Single and paired edits to a nanobody directed at a PqqD family protein

Target, a PqqD family protein from Rhodothermales (possibly one domain of it): MPTTLPPDTPLRRSDRAMHADVNGTAVMLDVEGGQYYGLNEVGTHIWGLLDAPATPAEIAADLPRHFAVEPAEAEAATWAFLADLLDRGMIEPA

Starting nanobody: QVQLVESGGGLVQAGGSLRLSCAASGRTSSIGEVGWFRQAPGKERESVAAISWIGGSTHYADSVKGRFTISRDNSKNTVYLQMNSLKPEDTAVYYCAALGLISIISDDDYDYWGQGTQVTVSS

The predicted pose of the binder on its target:
């Protein structure tokens, strides 16, 4: 089962994650694993919202303002993405 | 884990149409993009069309622009490829593939692949 994230717990980018913008999308480096990751358009947007601490609920509520997506689908994608980042150590509770 | 199942392939005469379906199941909330690829005998696999799971942005290979349309049903985990004005050179095995919200940059392969469905366009 995916990790359950509390909707009101602020999250922040980990100091172990490095990133660069490449033509409007983010590229991340997992410093410990030495692996480069690309983020798609939505992932890049969410990563940008984490420039300052943000909660899963805040992030999910923001997606429909920028993408054609229903709120429930935005929530599912947000939780999946944030859980993935947490599992990789790219974000952490703030 | 995402599972993808293609359907809708078959034999059709040149000028005809087919609609391919790609049904996704499993952890579909982690899908970032779905693409259709094709591979003819003796040729490398090539991208045909792609759609962003959220937002619905589409991209097409030049060889199919204006003839093929990729779409997603908002209420379903299914992506379609409508293929019109088919030509013999469209004959190939068509694969549905999904890329997650995060992908490994050094690997050009999509994360999940279907089994493929044959499309044969007779002249």
């Amino acid at each position: 089962m995916p990790t359950t994230l509390p909707p009101d717990t602020p999250l922040r980018r980990s100091d172990r994650a490095m990133h660069a913008d490449v033509n409007g999308t983010a590229v991340m480096l997992d410093v410990e694993g030495g692996q480069y990751y690309g983020l798609n358009e939505v992932g890049t947007h969410i990563w940008g919202l984490l420039d300052a601490p943000a909660t899963p609920a805040e992030i999910a509520a923001d997606l429909p303002r920028h993408f054609a997506v229903e709120p429930a689908e935005a929530e599912a994608a947000t939780w999946a993405f944030l859980a993935d980042l947490l599992d990789r150590g790219m974000i952490e509770p703030a | 884990q995402v599972q993808l199942v293609e359907s809708g392939g078959g034999l059709v005469q040149a000028g005809g149409s087919l609609r391919l379906s790609c049904a996704a199941s499993g952890r579909t909330s982690s899908i970032g993009e779905v693409g259709w690829f094709r591979q003819a005998p003796g040729k490398e696999r090539e991208s045909v069309a792609a759609i962003s799971w959220i937002g619905g942005s589409t991209h097409y290979a030049d060889s199919v622009k204006g003839r093929f349309t990729i779409s997603r049903d908002n209420s379903k985990n299914t992506v379609y490829l409508q293929m019109n004005s088919l030509k013999p050179e469209d004959t190939a095995v068509y694969y549905c593939a999904a890329l997650g919200l995060i992908s490994i940059i050094s690997d050009d392969d999509y994360d999940y692949w279907g089994q493929g469905t044959q499309v044969t366009v007779s002249s």

The site comprised a stretch of target strand from Gln35 to Leu39 with the neighbouring Val27, the loop residue Asn40, a helix beginning at Glu41, a loop from Phe67 to Val69, and a helical face from Glu73 to Arg88. Residues are numbered sequentially along each chain, not by an antibody scheme. All structures and binding effects reported here were computed, and none was measured.

In the starting design, binder residues 101 to 105 of CDR3 lay along the target strand, making backbone hydrogen bonds to Asn40, Gly38 and Tyr36. Within that segment, Ile102 contacted the target's Tyr37, Leu39, Phe81, Asp84 and Leu85. Ile54 of CDR2 rested on the target's Val42, Phe67 and Val69, Ser29 of CDR1 met the target's Ala76, and framework Arg72 formed a salt bridge with the target's Glu73. Each variant was made from the running best, initially the starting design, and compared with it. All edits were to the binder.

Variant 1. Changing isoleucine 104 to phenylalanine and isoleucine 105 to valine, both in CDR3, was predicted to be a setback. Ile104 had lain against the target's Gln35 and Tyr37, while Ile105 had covered the target's Val27, Tyr36, Tyr37 and Gly38 and hydrogen-bonded to the Tyr36 backbone. The variant could not be placed on the target with confidence. A bulky ring at 104 or a shorter side chain at 105 may have disturbed the strand pairing, but the two effects could not be separated.

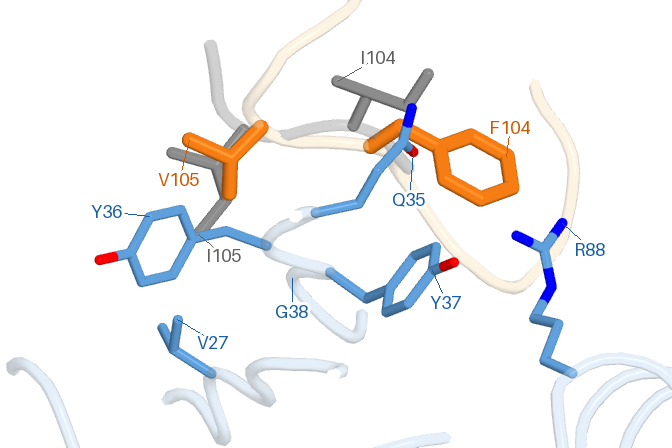
Isoleucine 104 to phenylalanine and isoleucine 105 to valine near target Val27, Gln35, Tyr36 and Tyr37, with old side chains in gray, new ones in orange and target residues in blue. In every panel, a dashed line is a polar contact in that particular model; some don't hold up in repeat predictions, and the text doesn't count them.

Variant 2. With serine 103 changed to phenylalanine in CDR3, the running best was outperformed as a predicted binder. Ser103 had offered only a backbone hydrogen bond to the target's Gly38. Phe103 kept that bond and added packing against the target's Gly38, Leu39 and Asn40, and binder Leu101 gained contact with the target's Val42. Glycine leaves the face of a strand exposed, and the ring plausibly helped by covering it. The variant became the running best.

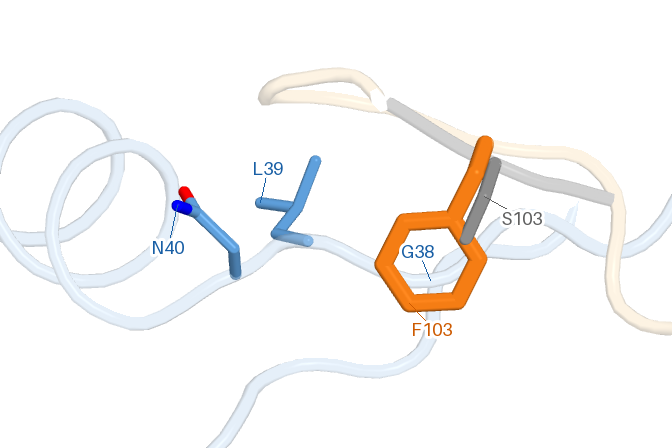
Serine 103 to phenylalanine beside target Gly38, Leu39 and Asn40.

Variant 3. As a result of changing glycine 55 to glutamate in CDR2, predicted affinity decreased sharply. Gly55 had only grazed the target's Phe67 and Ala68, yet its replacement left no reliable model of the complex. The turn may have needed a backbone shape that glycine adopts easily, or lacked room for a side chain. The nearby target Glu41 could also have repelled the added negative charge.

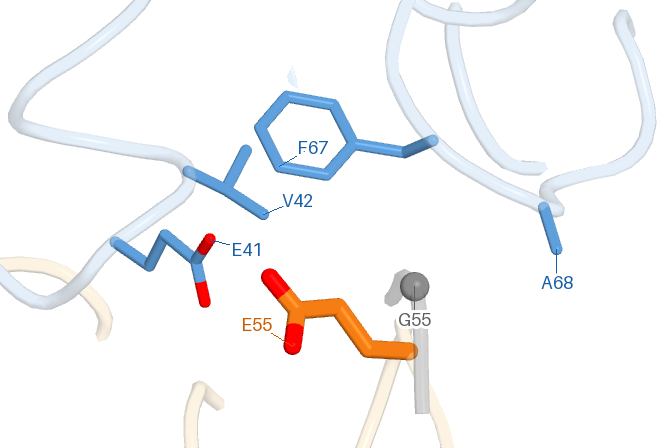
Glycine 55 to glutamate near target Glu41, Val42, Phe67 and Ala68.

Variant 4. If tested, the edit of isoleucine 54 to aspartate in CDR2 was expected to come out far behind the running best. Ile54 had sat in the nonpolar patch formed by the target's Val42, Phe67 and Val69. With Asp54, the binding arrangement became uncertain. The likely reason was that a carboxylate is costly to strip of water and would find no compensating partner among these side chains.

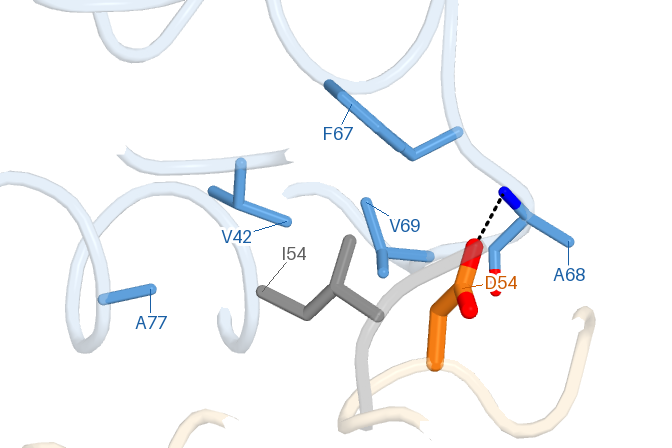
Isoleucine 54 to aspartate at target Val42, Phe67 and Val69.

Variant 5. In the computation, changing isoleucine 104 to valine appeared to be neutral for binding. Val104 reached the same target residues, Gln35 and Tyr37, although binder Phe103 lost its contact with the target's Asn40. The extra carbon of isoleucine seemed to contribute little here. The edit was not carried forward.

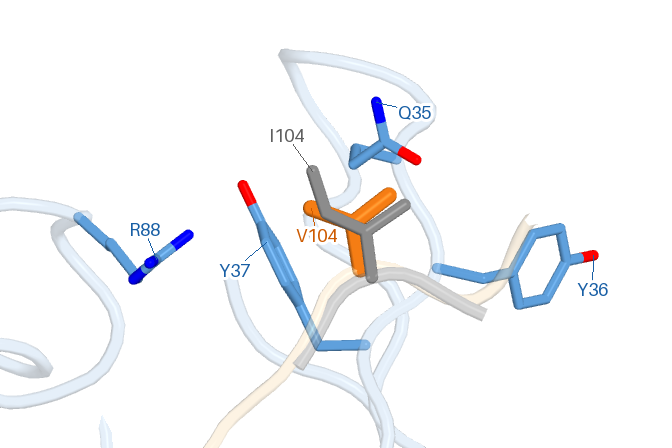
Isoleucine 104 to valine beside target Gln35 and Tyr37.

Variant 6. When leucine 101 was changed to tyrosine and phenylalanine 103 to asparagine, predicted affinity for the target was maintained. Both CDR3 positions kept their backbone hydrogen bonds. Tyr101 retained leucine's contacts with the target's Val42 and Phe81 and added packing on Asn40, whereas Asn103 kept the target's Gly38 but gave up Leu39 and Asn40. Elsewhere, binder Trp53 gained a hydrogen bond to the target's Glu73, and binder Ile102 packed against the target's Leu85. Gains and losses may have cancelled, and neither edit was retained.

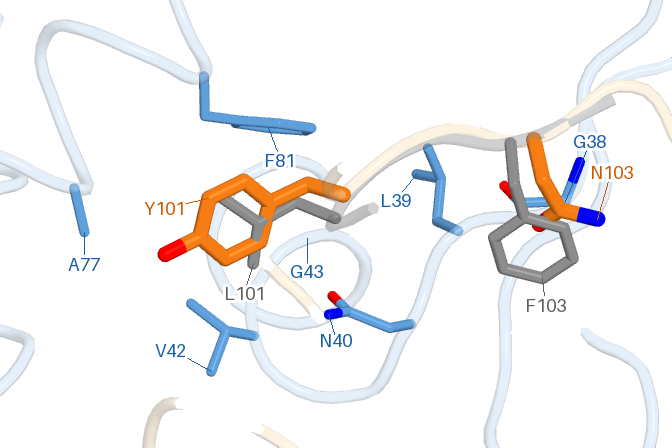
Leucine 101 to tyrosine and phenylalanine 103 to asparagine near target Gly38, Leu39, Asn40, Val42 and Phe81.

Variant 7. Changing serine 57 to glycine in CDR2 was likely a setback for predicted binding. Ser57 had hydrogen-bonded to the target's Glu41, and Gly57 made no persistent contact. Removing a partner for that carboxylate could account for the result, as could a more flexible loop.

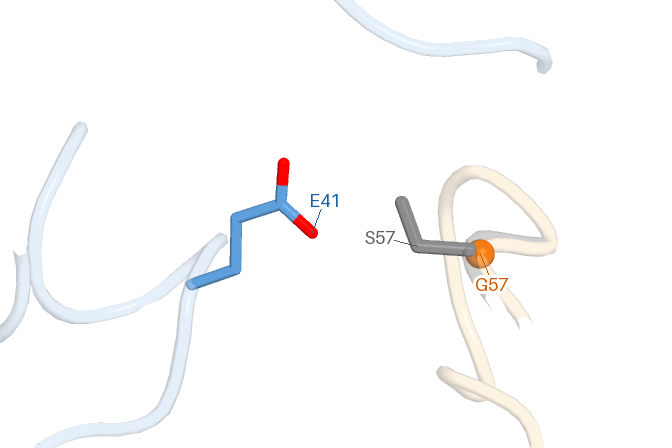
Serine 57 to glycine beside target Glu41.

Variant 8. Once glycine 32 was changed to valine in CDR1, the running best remained by far the better predicted binder. The backbone of Gly32 had formed a hydrogen bond with the target's Asn40, and the variant yielded no trustworthy placement. A branched side chain may have blocked this close approach or forced the loop into another shape.

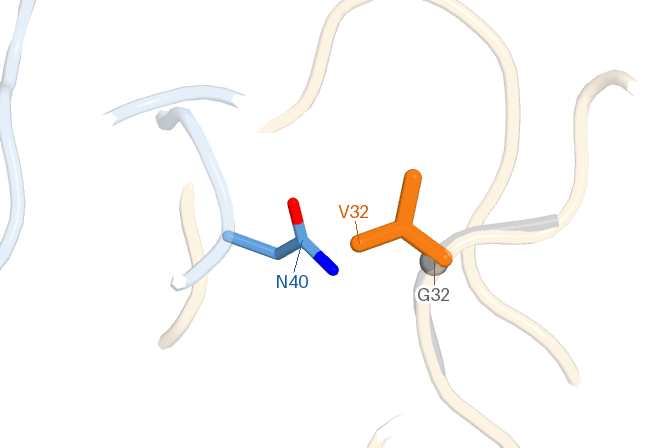
Glycine 32 to valine near target Asn40, with the variant laid onto the earlier design's pose.

Variant 9. After serine 52 was changed to alanine in CDR2, predicted affinity held. Ser52 had hydrogen-bonded to the target's Glu41, while Ala52 had no lasting contact, and binder Phe103 no longer packed on the target's Asn40. The contacts did not explain why this bond to Glu41 was dispensable when the edit at 57 had been costly. Ser52 stayed in the running best.

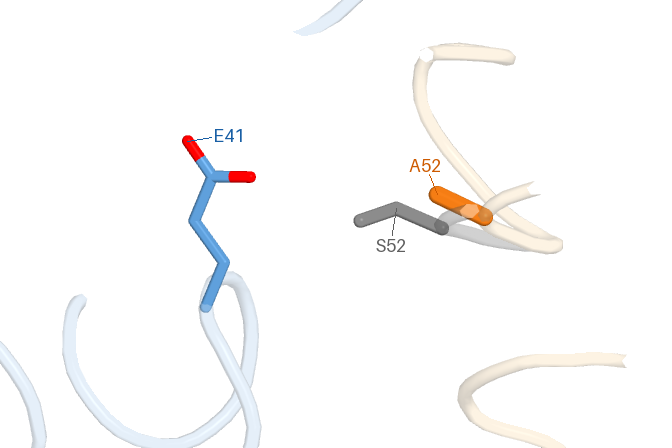
Serine 52 to alanine beside target Glu41.

Variant 10. The edit of isoleucine 104 to threonine was expected to test level with the running best. Packing on the target's Gln35 and Tyr37 gave way to glancing contact with those residues, Tyr36 and Arg88. Together with variant 5, this suggested that position 104 tolerated smaller side chains, even a polar one. The edit was not kept.

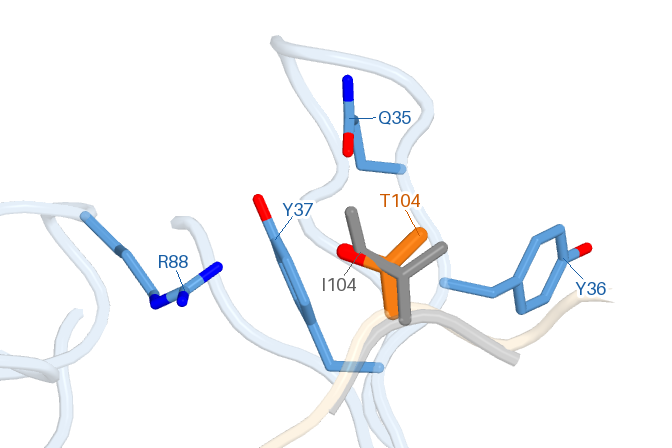
Isoleucine 104 to threonine near target Gln35, Tyr36, Tyr37 and Arg88.

Variant 11. Changing leucine 101 to methionine appeared, in the models, to boost binding. The backbone hydrogen bond to the target's Asn40 persisted. Leu101 had packed on the target's Val42 and Phe81, whereas Met101 packed on Asn40, Ala77 and Phe81, and binder Ile102 picked up contact with the target's Leu85. An unbranched, flexible side chain may have fitted better between the two helices. The variant became the running best.

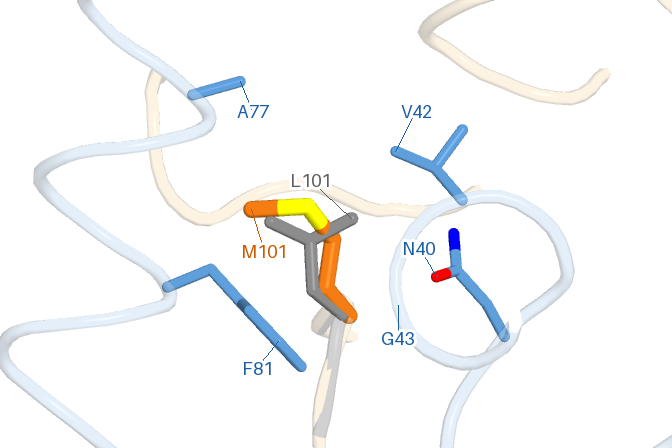
Leucine 101 to methionine among target Asn40, Val42, Ala77 and Phe81.

Variant 12. With serine 29 changed to glycine in CDR1, predicted affinity was essentially maintained. Ser29 had rested on the target's Ala76, and Gly29 only brushed Ala76, Ala77 and Ala80. Binder Met101 lost contact with the target's Ala77, and binder Ile104 with the target's Gln35. These contacts seemed to carry little weight, and the running best was unchanged.

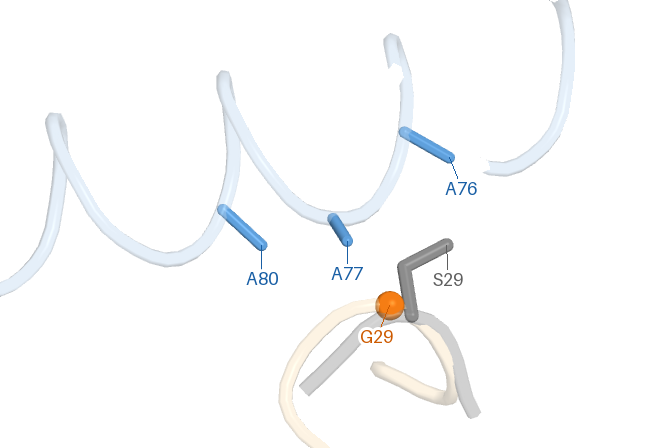
Serine 29 to glycine facing target Ala76, Ala77 and Ala80.

Variant 13. Changing serine 29 to leucine was modelled as a setback. Leu29 extended the contact from the target's Ala76 to Ala80, while binder Met101 again lost the target's Ala77. That loss had also accompanied the neutral glycine edit, so it was an unlikely explanation on its own. Leucine may instead have been too bulky for CDR1 to sit comfortably against this flat helical face.

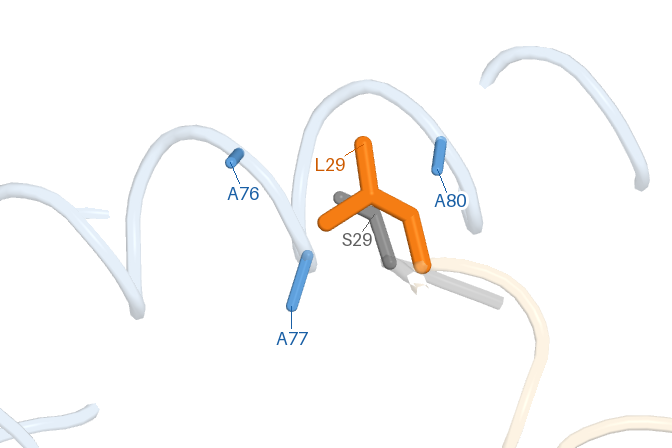
Serine 29 to leucine facing target Ala76, Ala77 and Ala80.

Variant 14. With serine 57 changed to lysine and isoleucine 104 to proline, the running best was predicted to be outperformed. In the running best, Ser57 had made only slight contact with the target's Glu41, whereas Lys57 formed a salt bridge with it. Pro104 preserved the packing on the target's Gln35 and Tyr37, and binder Met101 lost the target's Ala77. The charge pair and a stiffer CDR3 were both plausible contributors, but neither edit was tried alone. Both were carried forward in the new running best.

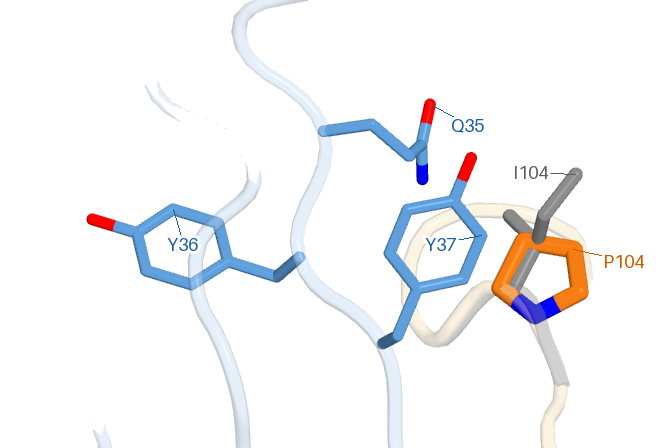
Isoleucine 104 to proline beside target Gln35, Tyr36 and Tyr37.

Variant 15. As a result of changing glycine 55 to tryptophan, computed affinity fell steeply. In the running best, Gly55 made a backbone hydrogen bond with the target's Ala68. Trp55 lacked that bond and packed on the target's Val42 and Phe67 instead. Binder Ile54 lost the target's Phe67 and gained Ala77, and binder Asn74 formed a hydrogen bond to the target's Glu73. The large ring seemed to displace Ile54 from its patch, at a cost the new contacts did not repay.

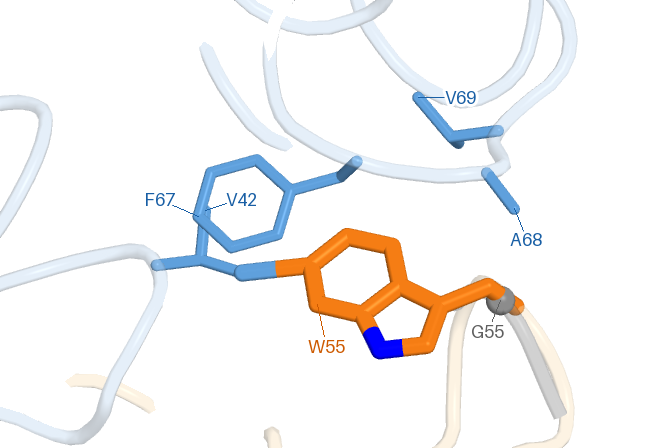
Glycine 55 to tryptophan near target Val42, Phe67, Ala68 and Val69, with the old binder laid onto the new pose.

Variant 16. Returning phenylalanine 103 to serine was expected to come out level with the running best. The backbone hydrogen bond to the target's Gly38 survived, but the packing on Gly38, Leu39 and Asn40 disappeared. Binder Met101 regained the target's Ala77, and binder Ile102 lost contact with the target's Arg88. The ring's advantage in variant 2 therefore seemed to depend on context, perhaps mattering less after the edits at 57, 101 and 104. Phe103 was retained.

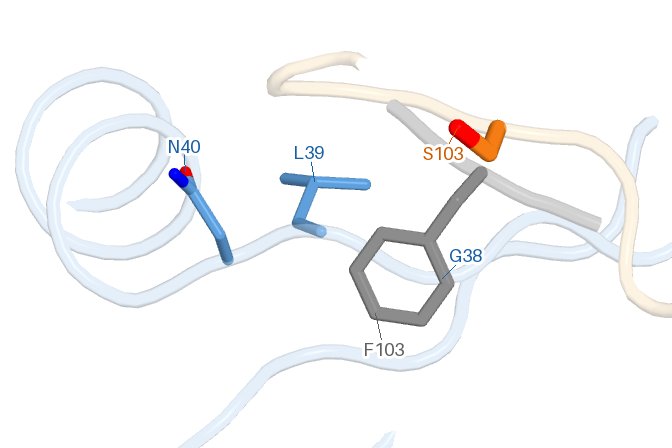
Phenylalanine 103 to serine beside target Gly38, Leu39 and Asn40.

Variant 17. Changing isoleucine 54 to asparagine and isoleucine 105 to glutamate appeared to compromise modelled binding severely. Asn54 kept the target's Val69 and hydrogen-bonded to Glu73, but left Val42 and Phe67. Glu105 kept its backbone bond to the target's Tyr36 and its packing on Val27, Tyr36 and Tyr37, but lost Gly38. Binder Pro104 lost the target's Tyr37, while binder Gly32 gained a backbone hydrogen bond to the target's Asn40 and binder Met101 touched the target's Ala77. Both edits put polar groups on largely nonpolar surfaces, and either could have been responsible.

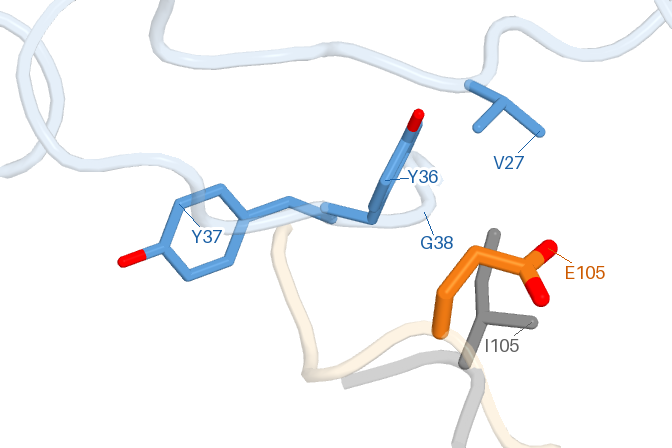
Isoleucine 105 to glutamate against target Val27, Tyr36, Tyr37 and Gly38.

Variant 18. When isoleucine 54 was changed to asparagine and lysine 57 to glutamine, predicted affinity decreased greatly. Asn54 merely skimmed the target's Val42, Val69, Glu73 and Ala77, with no Phe67 contact. Gln57 replaced the salt bridge to the target's Glu41 with a faint touch, and binder Gly55 lost its hydrogen bond to the target's Ala68. CDR2 thus seemed to loosen as a whole. The cost could not be divided between the edits, although it agreed with the earlier results for polar residues at 54.

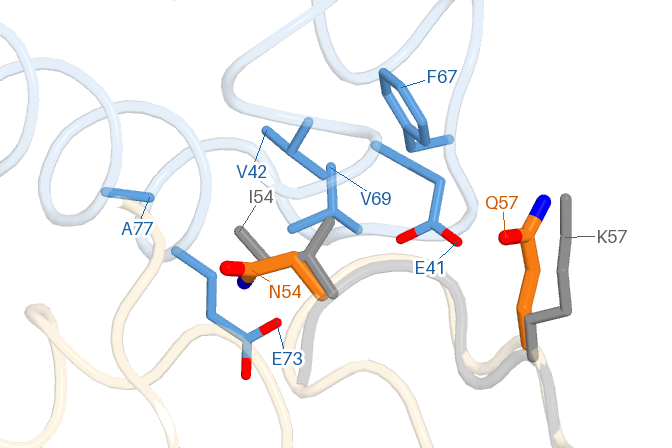
Isoleucine 54 to asparagine and lysine 57 to glutamine near target Glu41, Val42, Phe67, Val69 and Glu73.

Variant 19. Changing serine 30 to glycine in CDR1 and glycine 55 to leucine in CDR2 was predicted to be a setback. Position 30 hardly met the target's Ala80 before or after. Leu55 gave up the backbone bond to the target's Ala68 and packed on Val42 and Phe67. Binder Ile54 lost the target's Phe67, and both it and binder Met101 gained the target's Ala77. The resemblance to variant 15 pointed toward position 55, although an effect of Gly30 could not be excluded.

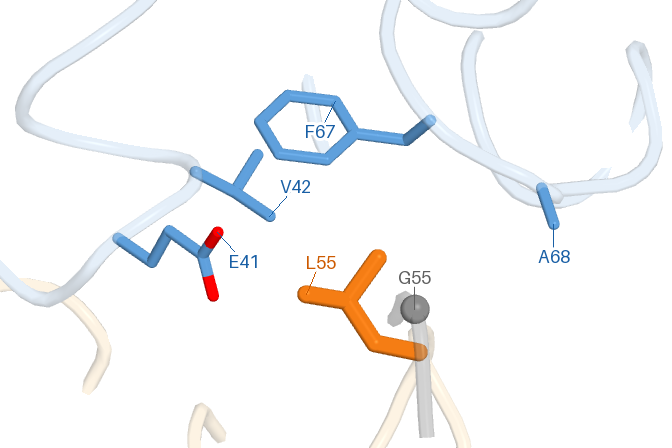
Glycine 55 to leucine near target Glu41, Val42, Phe67 and Ala68.

The best design overall was variant 14, which differed from the start by Lys57, Met101, Phe103 and Pro104. It was predicted to bind far better than the starting nanobody, and its interface was modelled with confidence.

Final nanobody: QVQLVESGGGLVQAGGSLRLSCAASGRTSSIGEVGWFRQAPGKERESVAAISWIGGKTHYADSVKGRFTISRDNSKNTVYLQMNSLKPEDTAVYYCAALGMIFPISDDDYDYWGQGTQVTVSS

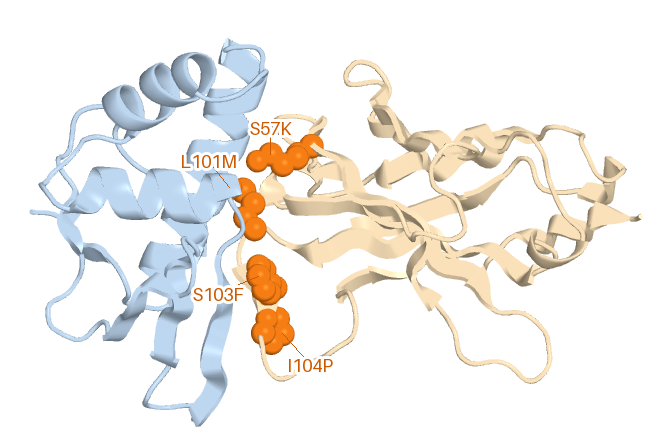
The whole final complex, with the target in pale blue, the binder in pale orange and side chains that differ from the start as orange spheres.

For this target, the predictions favored a CDR3 paired along the strand, with backbone hydrogen bonds from binder positions 101, 103 and 105 to the target's Asn40, Gly38 and Tyr36. Methionine was preferred to leucine at 101, beside the target's Phe81. Binder Ile102 made broad contact with the target's Tyr37, Leu39 and the helix from Phe81 to Arg88, but was never varied. Phenylalanine at 103 helped in one background and was dispensable in another, and 104 accepted isoleucine, valine, threonine or proline. Isoleucine remained the safest choice at 105, although its replacements were tried only alongside other edits.

In CDR2, the predictions favored a nonpolar side chain at 54 against the target's Val42, Phe67 and Val69, glycine at 55 beside the target's Ala68, and a partner for the target's Glu41 at 57, where the best design carried lysine. In CDR1 they favored glycine at 32 and a small residue at 29. They argued against polar or acidic residues at 54, removal of the side chain at 57, and added bulk at 29, 32 or 55, even where that bulk created new contacts.